Refining a minibinder against a GNAT family acetyltransferase

The target is a GNAT family N-acetyltransferase from Cytophagales. The site addressed here spans several helices and loops, along with strands that offer both hydrophobic side chains and backbone hydrogen-bonding groups.

Target sequence: MGIQIDHARPEEKESVVSFLKKADLLTEDLPSSLRNFLLAKHDGTLIGVAGLEIFGSVGLLRSVAVEPACQGKGIAGQMVGQLLAGAAEQGLQAVYLITTTADHYFDRYGFMAVNREQVPEAIQQTRQFGSLCPSSAVVMKRNLKYQTG

The starting design is a largely helical minibinder of 92 residues: DDEIMDYILSPEFLNFIRNYREKYPGNDSAEEALRFTVTLEDGTEVTFDLSELLDPDVAKEKRAIYDSFTPEDKELFKDKFLDQMESIIVLN

The two are predicted to dock like this:
Amino acid sequence: MGIQIDHARPEEKESVVSFLKKADLLTEDLPSSLRNFLLAKHDGTLIGVAGLEIFGSVGLLRSVAVEPACQGKGIAGQMVGQLLAGAAEQGLQAVYLITTTADHYFDRYGFMAVNREQVPEAIQQTRQFGSLCPSSAVVMKRNLKYQTG
Amino acid sequence: DDEIMDYILSPEFLNFIRNYREKYPGNDSAEEALRFTVTLEDGTEVTFDLSELLDPDVAKEKRAIYDSFTPEDKELFKDKFLDQMESIIVLN
């Protein structure tokens, strides 16, 4: 009937890997647990993925893709919005992402580019930051105002 | 503020568009995902096809069209382009 967005279940990891490979996205560095991944489905068919990896008080937004046939429905934005809301609810201070091609898109979600020197050590130690993404990639940060100053 | 047309015409974004087309050959939905239409403040409609920007002569022509927009129409263009990005966005 409509589009359903739910958290990934442990048994769905192979489906997520297949979906991401079809979208030509990295899968070799996926976390062992996909507990902070959202799946979008249309009538049970996987049509979108978005993930968050949590490192203490910060997160890394990753693994975002939607099937071409589902365009014009705002699915990517819905998943990203839900992950950011969940991150804030869990008390994260900030979410980061690394991109070569989508930095203007993520401006809409409150992300701003940061210098690589400003990136937390936990994010710097990720495979995406170190060796899988080209050095020309932009790192972006979204502050989550969990505490009043 | 980065100019949105500089971003669209960047080598990185154009390469992303090229790869997107190669990933979904013959896919009508993927082709539609690369086209969007902006309705300017005066009601005029302008259609952009991101795949056509891979041709440098077309890119130059479309840049000139964009450069002729008022600030308000440039904002309408940016909003529509970013709405269209929903259809093709990927993040590793």
């Amino acid at each position: 009937m409509g589009i359903q967005i739910d958290h990934a279940r442990p048994e769905e990891k192979e489906s997520v890997v297949s979906f991401l490979k079809k979208a030509d996205l990295l899968t070799e560095d996926l976390p062992s647990s996909l507990r902070n991944f959202l799946l979008a489905k249309h009538d049970g068919t996987l049509i979108g993925v978005a993930g968050l990896e949590i490192f203490g008080s910060v997160g890394l937004l990753r693994s975002v893709a939607v099937e071409p046939a589902c365009q014009g429905k705002g699915i990517a934005g819905q998943m990203v919005g839900q992950l950011l809301a969940g991150a804030a609810e869990q008390g994260l201070q900030a979410v980061y992402l690394i991109t070569t091609t989508a930095d203007h898109y993520f401006d809409r979600y409150g992300f701003m580019a940061v210098n690589r020197e400003q990136v937390p050590e936990a994010i710097q130690q990720t495979r995406q930051f170190g060796s899988l993404c080209p050095s020309s990639a932009v790192v972006m940060k979204r502050n989550l105002k969990y505490q009043t100053g | 503020d980065d100019e949105i047309m500089d971003y669209i015409l960047s080598p990185e974004f154009l390469n992303f568009i090229r790869n997107y087309r190669e990933k979904y050959p013959g896919n009508d939905s993927a082709e539609e995902a690369l086209r969007f239409t902006v309705t300017l403040e005066d009601g005029t409609e302008v259609t952009f096809d991101l795949s056509e920007l891979l041709d440098p002569d077309v890119a130059k022509e479309k840049r000139a069209i964009y450069d002729s927009f008022t600030p308000e129409d440039k904002e309408l263009f940016k909003d529509k382009f970013l709405d269209q990005m929903e259809s093709i966005i990927v993040l590793n």

Every structure and outcome described here is a model's prediction, and none comes from an experiment. Each variant makes one substitution in the incumbent, the best design so far, and is compared with it.

If Y24N were made, predicted binding would probably be compromised. The binder's Y24 sits in a loop and rests against target P68, which the smaller, polar asparagine only grazes. Aromatic rings pair well with proline, so losing this pairing is a plausible cost. Binder K23 also trades its contacts with target A23 for a salt bridge to target D24. The starting design remains the incumbent.

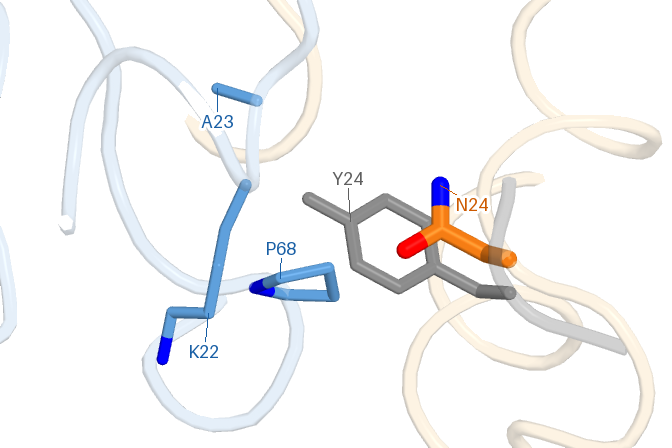
Y24N, with the old side chain in gray, the new one in orange, and target K22, A23 and P68 in blue. Here and below, any dashes link polar atoms that lie close in one sampled model; the text goes by what most predictions agree on, which may be fewer bonds.

With I4L, predicted binding holds steady versus the incumbent. In the binder's first helix, I4 lies against target H104. Leucine loosens that contact but is similarly hydrophobic, which suggests that a close fit matters little here. I4 stays.

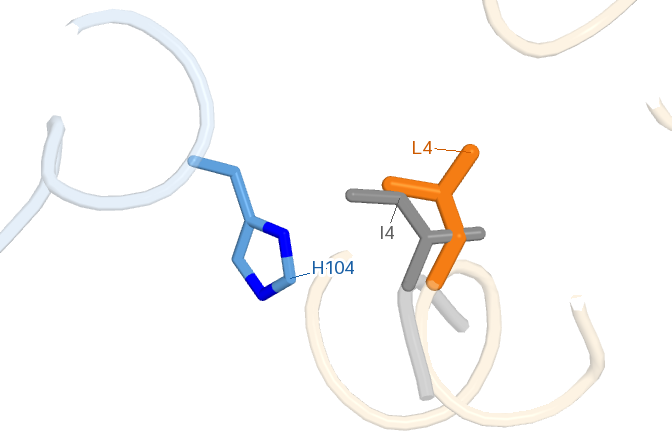
I4L beside target H104.

The next substitution is Y7S, and the computed outcome for binding is an improvement. Tyrosine, also in the first helix, contacts target T101 and H104 and hydrogen-bonds to the T101 backbone. Serine replaces all this with a hydrogen bond to H104, while binder E12 settles against target T100. A small polar side chain may let the neighboring surfaces fit together better. Y7S is carried forward.

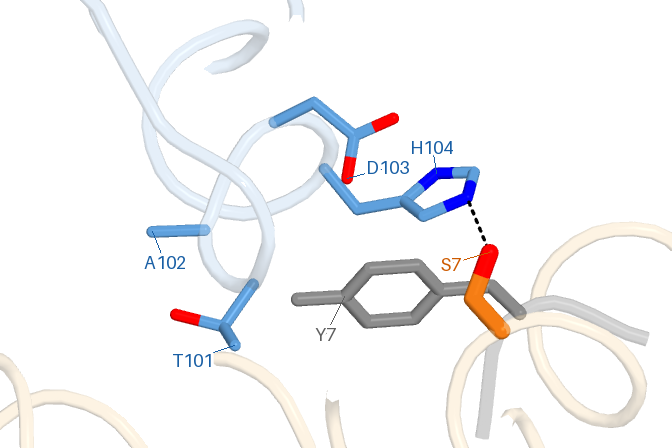
Y7S with target T101, A102, D103 and H104.

The A30F variant shows much poorer predicted binding. A30, in the binder's third helix, sits snugly against target P68, whereas phenylalanine hardly meets it despite being larger. The ring probably does not fit the space that a methyl group fills, and the rearranged contacts of binder K23 and Y24 are consistent with a local shift. Alanine is retained.

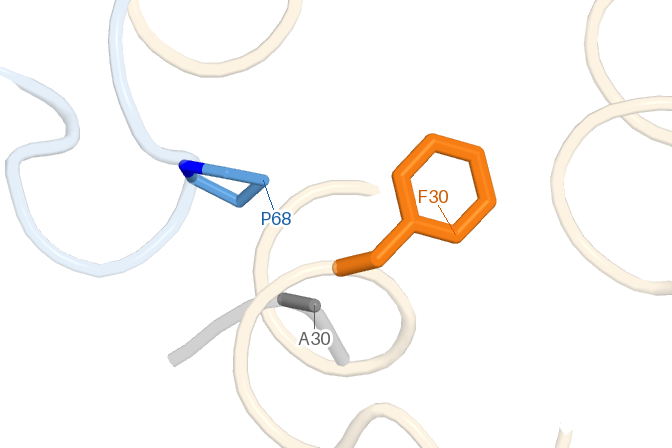
A30F beside target P68.

E86D renders the binder stickier toward the target in the model. Glutamate, in the binder's sixth helix, hydrogen-bonds to the backbone of target A76 and G77 and to target Y105 and Y109. Aspartate gives up Y109 but adds a bond to the backbone of target I75 and fits closely against A76, while binder M85 eases away from Y105. Target residues 75 to 77 begin a helix, where free backbone NH groups welcome a negative charge, and the shorter side chain seems to place its carboxylate better. E86D joins the incumbent.

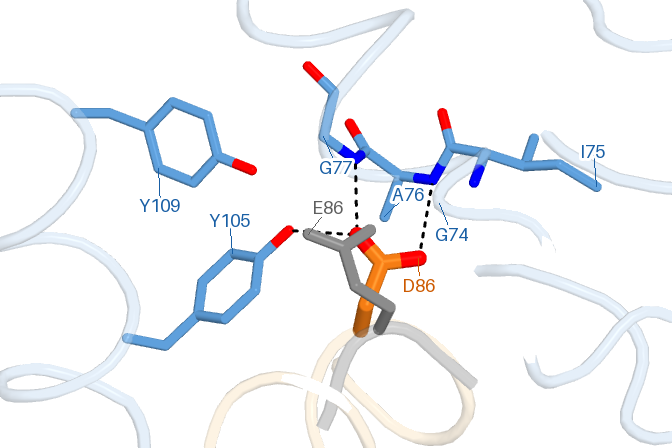
E86D with target G74, I75, A76, G77, Y105 and Y109.

If M85Q were made next door, predicted binding would probably be improved. Methionine now only brushes target T101, A102 and Y105. Glutamine has a similar reach but ends in an amide, and it hydrogen-bonds to the T101 backbone while leaning on Y105. Binder V90 also regains contact with target L25. The benefit plausibly comes from giving a loosely held position a definite polar partner. M85Q is kept.

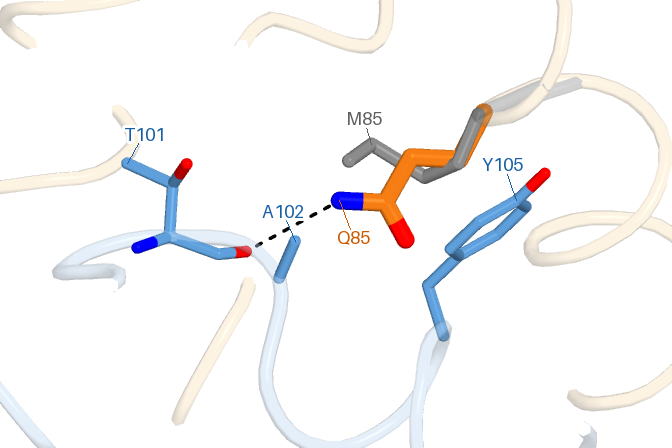
M85Q with target T101, A102 and Y105.

With I4N, predicted binding deteriorates versus the incumbent. Asparagine makes little contact with target H104, but neither did leucine, so that alone cannot explain the result. Its polarity or its poorer suitability for a helix may unsettle the binder. Farther away, binder A33 and S87 lose contacts with the target loop carrying Q71 and G72. The substitution is dropped.

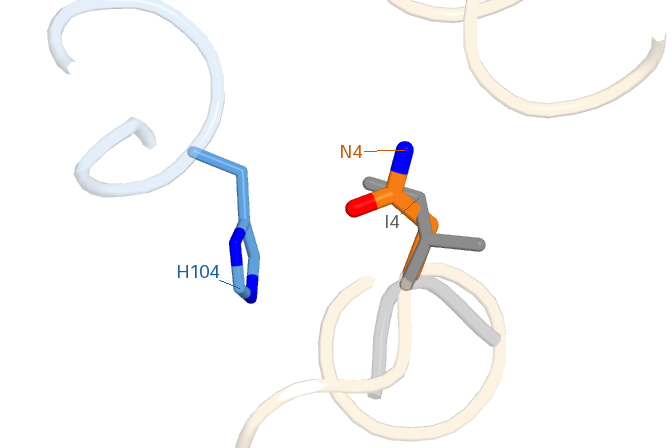
I4N beside target H104.

Another substitution, S87G, is made, and the expected outcome for binding is no change. In the binder's sixth helix, serine touches target Q71 and hydrogen-bonds to the backbone of target G72. Glycine merely skims this region. Binder S29 takes over from A33 in making a backbone hydrogen bond to Q71, and A33 now rests against that residue, which may compensate. The incumbent keeps S87.

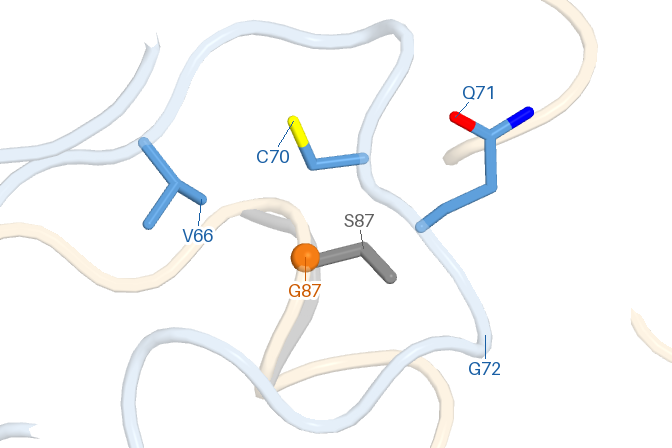
S87G with target V66, C70, Q71 and G72.

The L91K variant shows far weaker binding in the prediction. L91, in the binder's tail, nestles among target L61, V64, L97 and F106, while its backbone pairs with those of target S63 and V64. Lysine loses both the packing and the pairing, and several distant contacts go too. The likely cause is that a charged group is costly to bury in a hydrophobic pocket. Leucine stays.

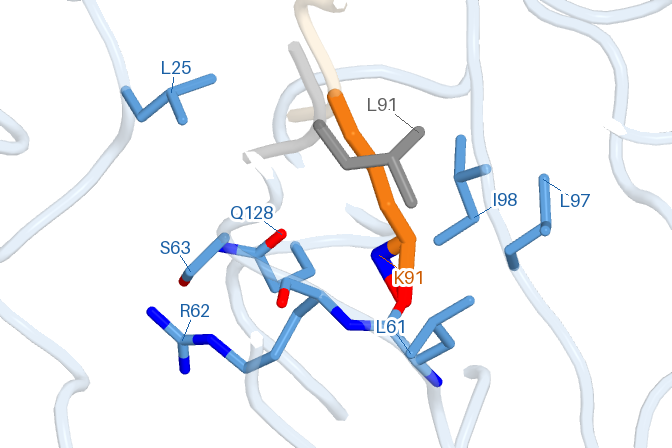
L91K with target L25, L61, R62, S63, L97, I98 and Q128.

S29A leaves the modelled binder no more or less sticky toward the target. In the binder's third helix, serine contacts target P68 and A69, while alanine keeps only P68. Some contacts with target Q71 lapse, and binder L91 picks up target T99. The serine hydroxyl appears dispensable, but without a gain the incumbent stands.

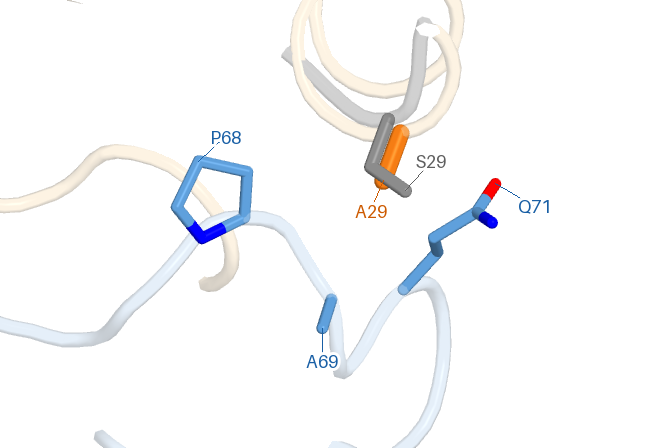
S29A with target P68, A69 and Q71.

If L91V were made, predicted binding would probably be untouched. Valine no longer reaches target L61 and L97, yet it keeps contact with target V64 and F106 and preserves the backbone pairing with S63 and V64. Set beside the lysine result, this suggests that hydrophobic character and an intact pairing matter more than filling the whole pocket. The substitution is not adopted.

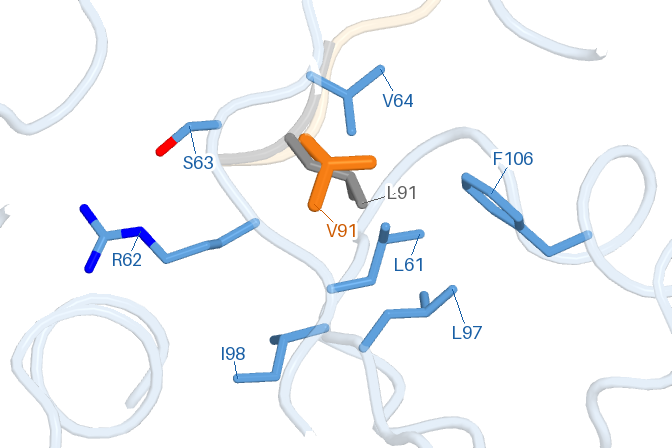
L91V with target L61, S63, V64, L97, F106 and their neighbors.

With A33L, computed binding stays level with the incumbent. The backbone of A33, in the binder's third helix, hydrogen-bonds to target Q71. Leucine loses that bond and lies against target P68, while binder S29 lets go of P68 and A69. This looks like an even exchange of contacts, and A33 remains.

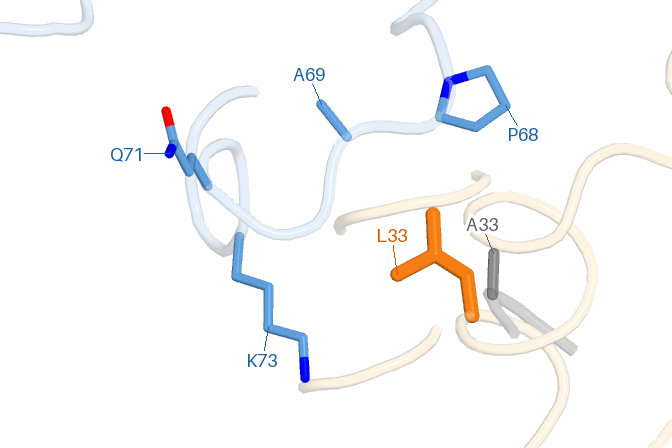
A33L with target P68, A69, Q71 and K73.

The binder next receives E3L, and the prediction for binding is no change. Glutamate and leucine alike make only glancing contact with target H104 from the binder's first helix. When such different side chains perform alike, the position probably lies at the fringe of the interface. E3 is retained.

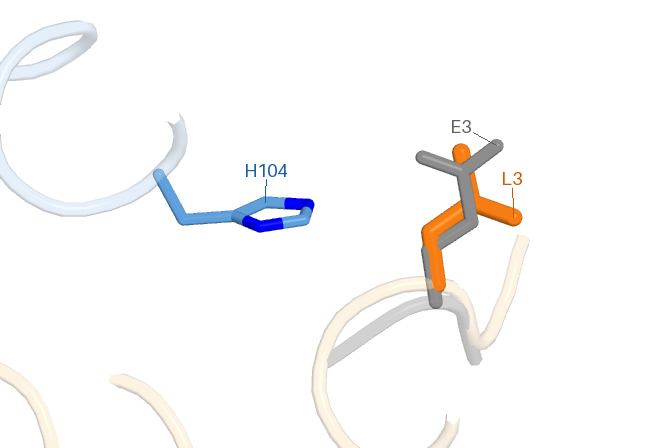
E3L beside target H104.

The I89F variant shows poorer modelled binding. In the binder's tail, I89 fits against target A102, Y105 and F106. Phenylalanine keeps these partners and also reaches target V64 and A76. However, binder F16, A33 and Q85 lose contacts with target T101, Q71 and Y105, respectively. The larger ring may gain its local contacts by nudging the rest of the binder out of position. Isoleucine stays.

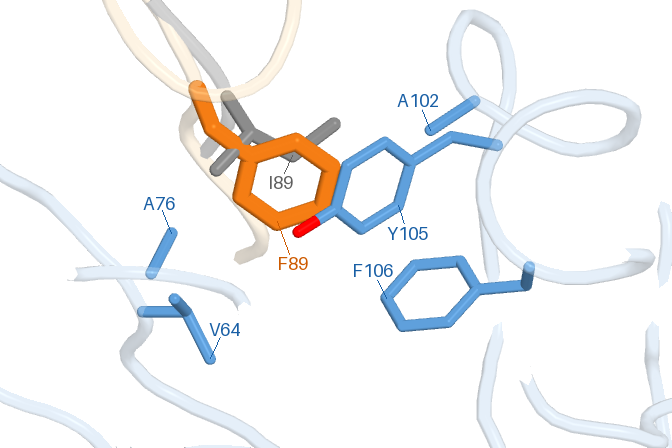
I89F with target V64, A76, A102, Y105 and F106.

D86L is predicted to render the binder far less sticky toward the target. Leucine still lies against target Y105, but its side chain cannot make aspartate's hydrogen bonds to that tyrosine or to the backbone of target I75, A76 and G77. Binder Q85 and S87, on either side, lose contacts as well. Leaving the start of the target helix without its polar partner probably accounts for much of the decline. D86 is retained.

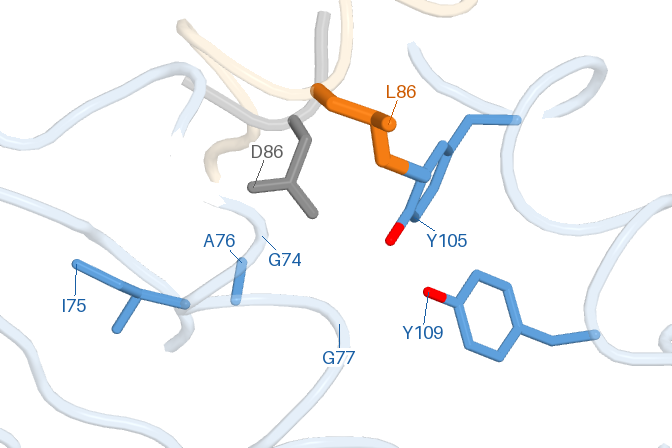
D86L with target G74, I75, A76, G77, Y105 and Y109.

The best design overall carries Y7S, E86D and M85Q. It is predicted to bind far better than the starting design, and its interface is modelled with confidence.

Final sequence: DDEIMDSILSPEFLNFIRNYREKYPGNDSAEEALRFTVTLEDGTEVTFDLSELLDPDVAKEKRAIYDSFTPEDKELFKDKFLDQQDSIIVLN

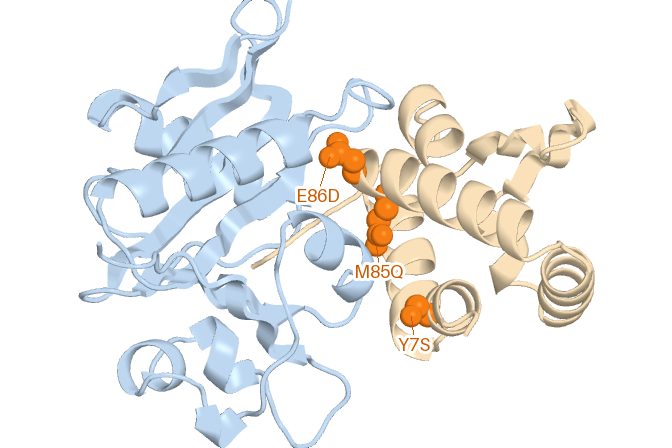
The final complex, with the target in pale blue, the binder in pale orange, and the side chains changed by Y7S, M85Q and E86D as orange spheres.

For this target, the predictions favor a binder with a polar anchor and a hydrophobic one. The first is a carboxylate at binder position 86, with aspartate preferred over glutamate, facing the backbone of target I75 to G77. The second is leucine or valine at position 91, tucked against target V64 and F106, with the tail's backbone paired to the target strand. Around these, the predictions favor glutamine at binder position 85 and serine at 7 for hydrogen bonding, isoleucine at 89, an aliphatic residue at 4, and tyrosine at 24 with a small alanine at 30 against target P68. Binder positions 3, 29, 33 and 87 each tolerate the one substitution tried. The predictions argue most strongly against a positive charge at 91, a hydrophobic replacement at 86 and a bulky ring at 30, and they also disfavor phenylalanine at 89 and asparagine at 4 or 24.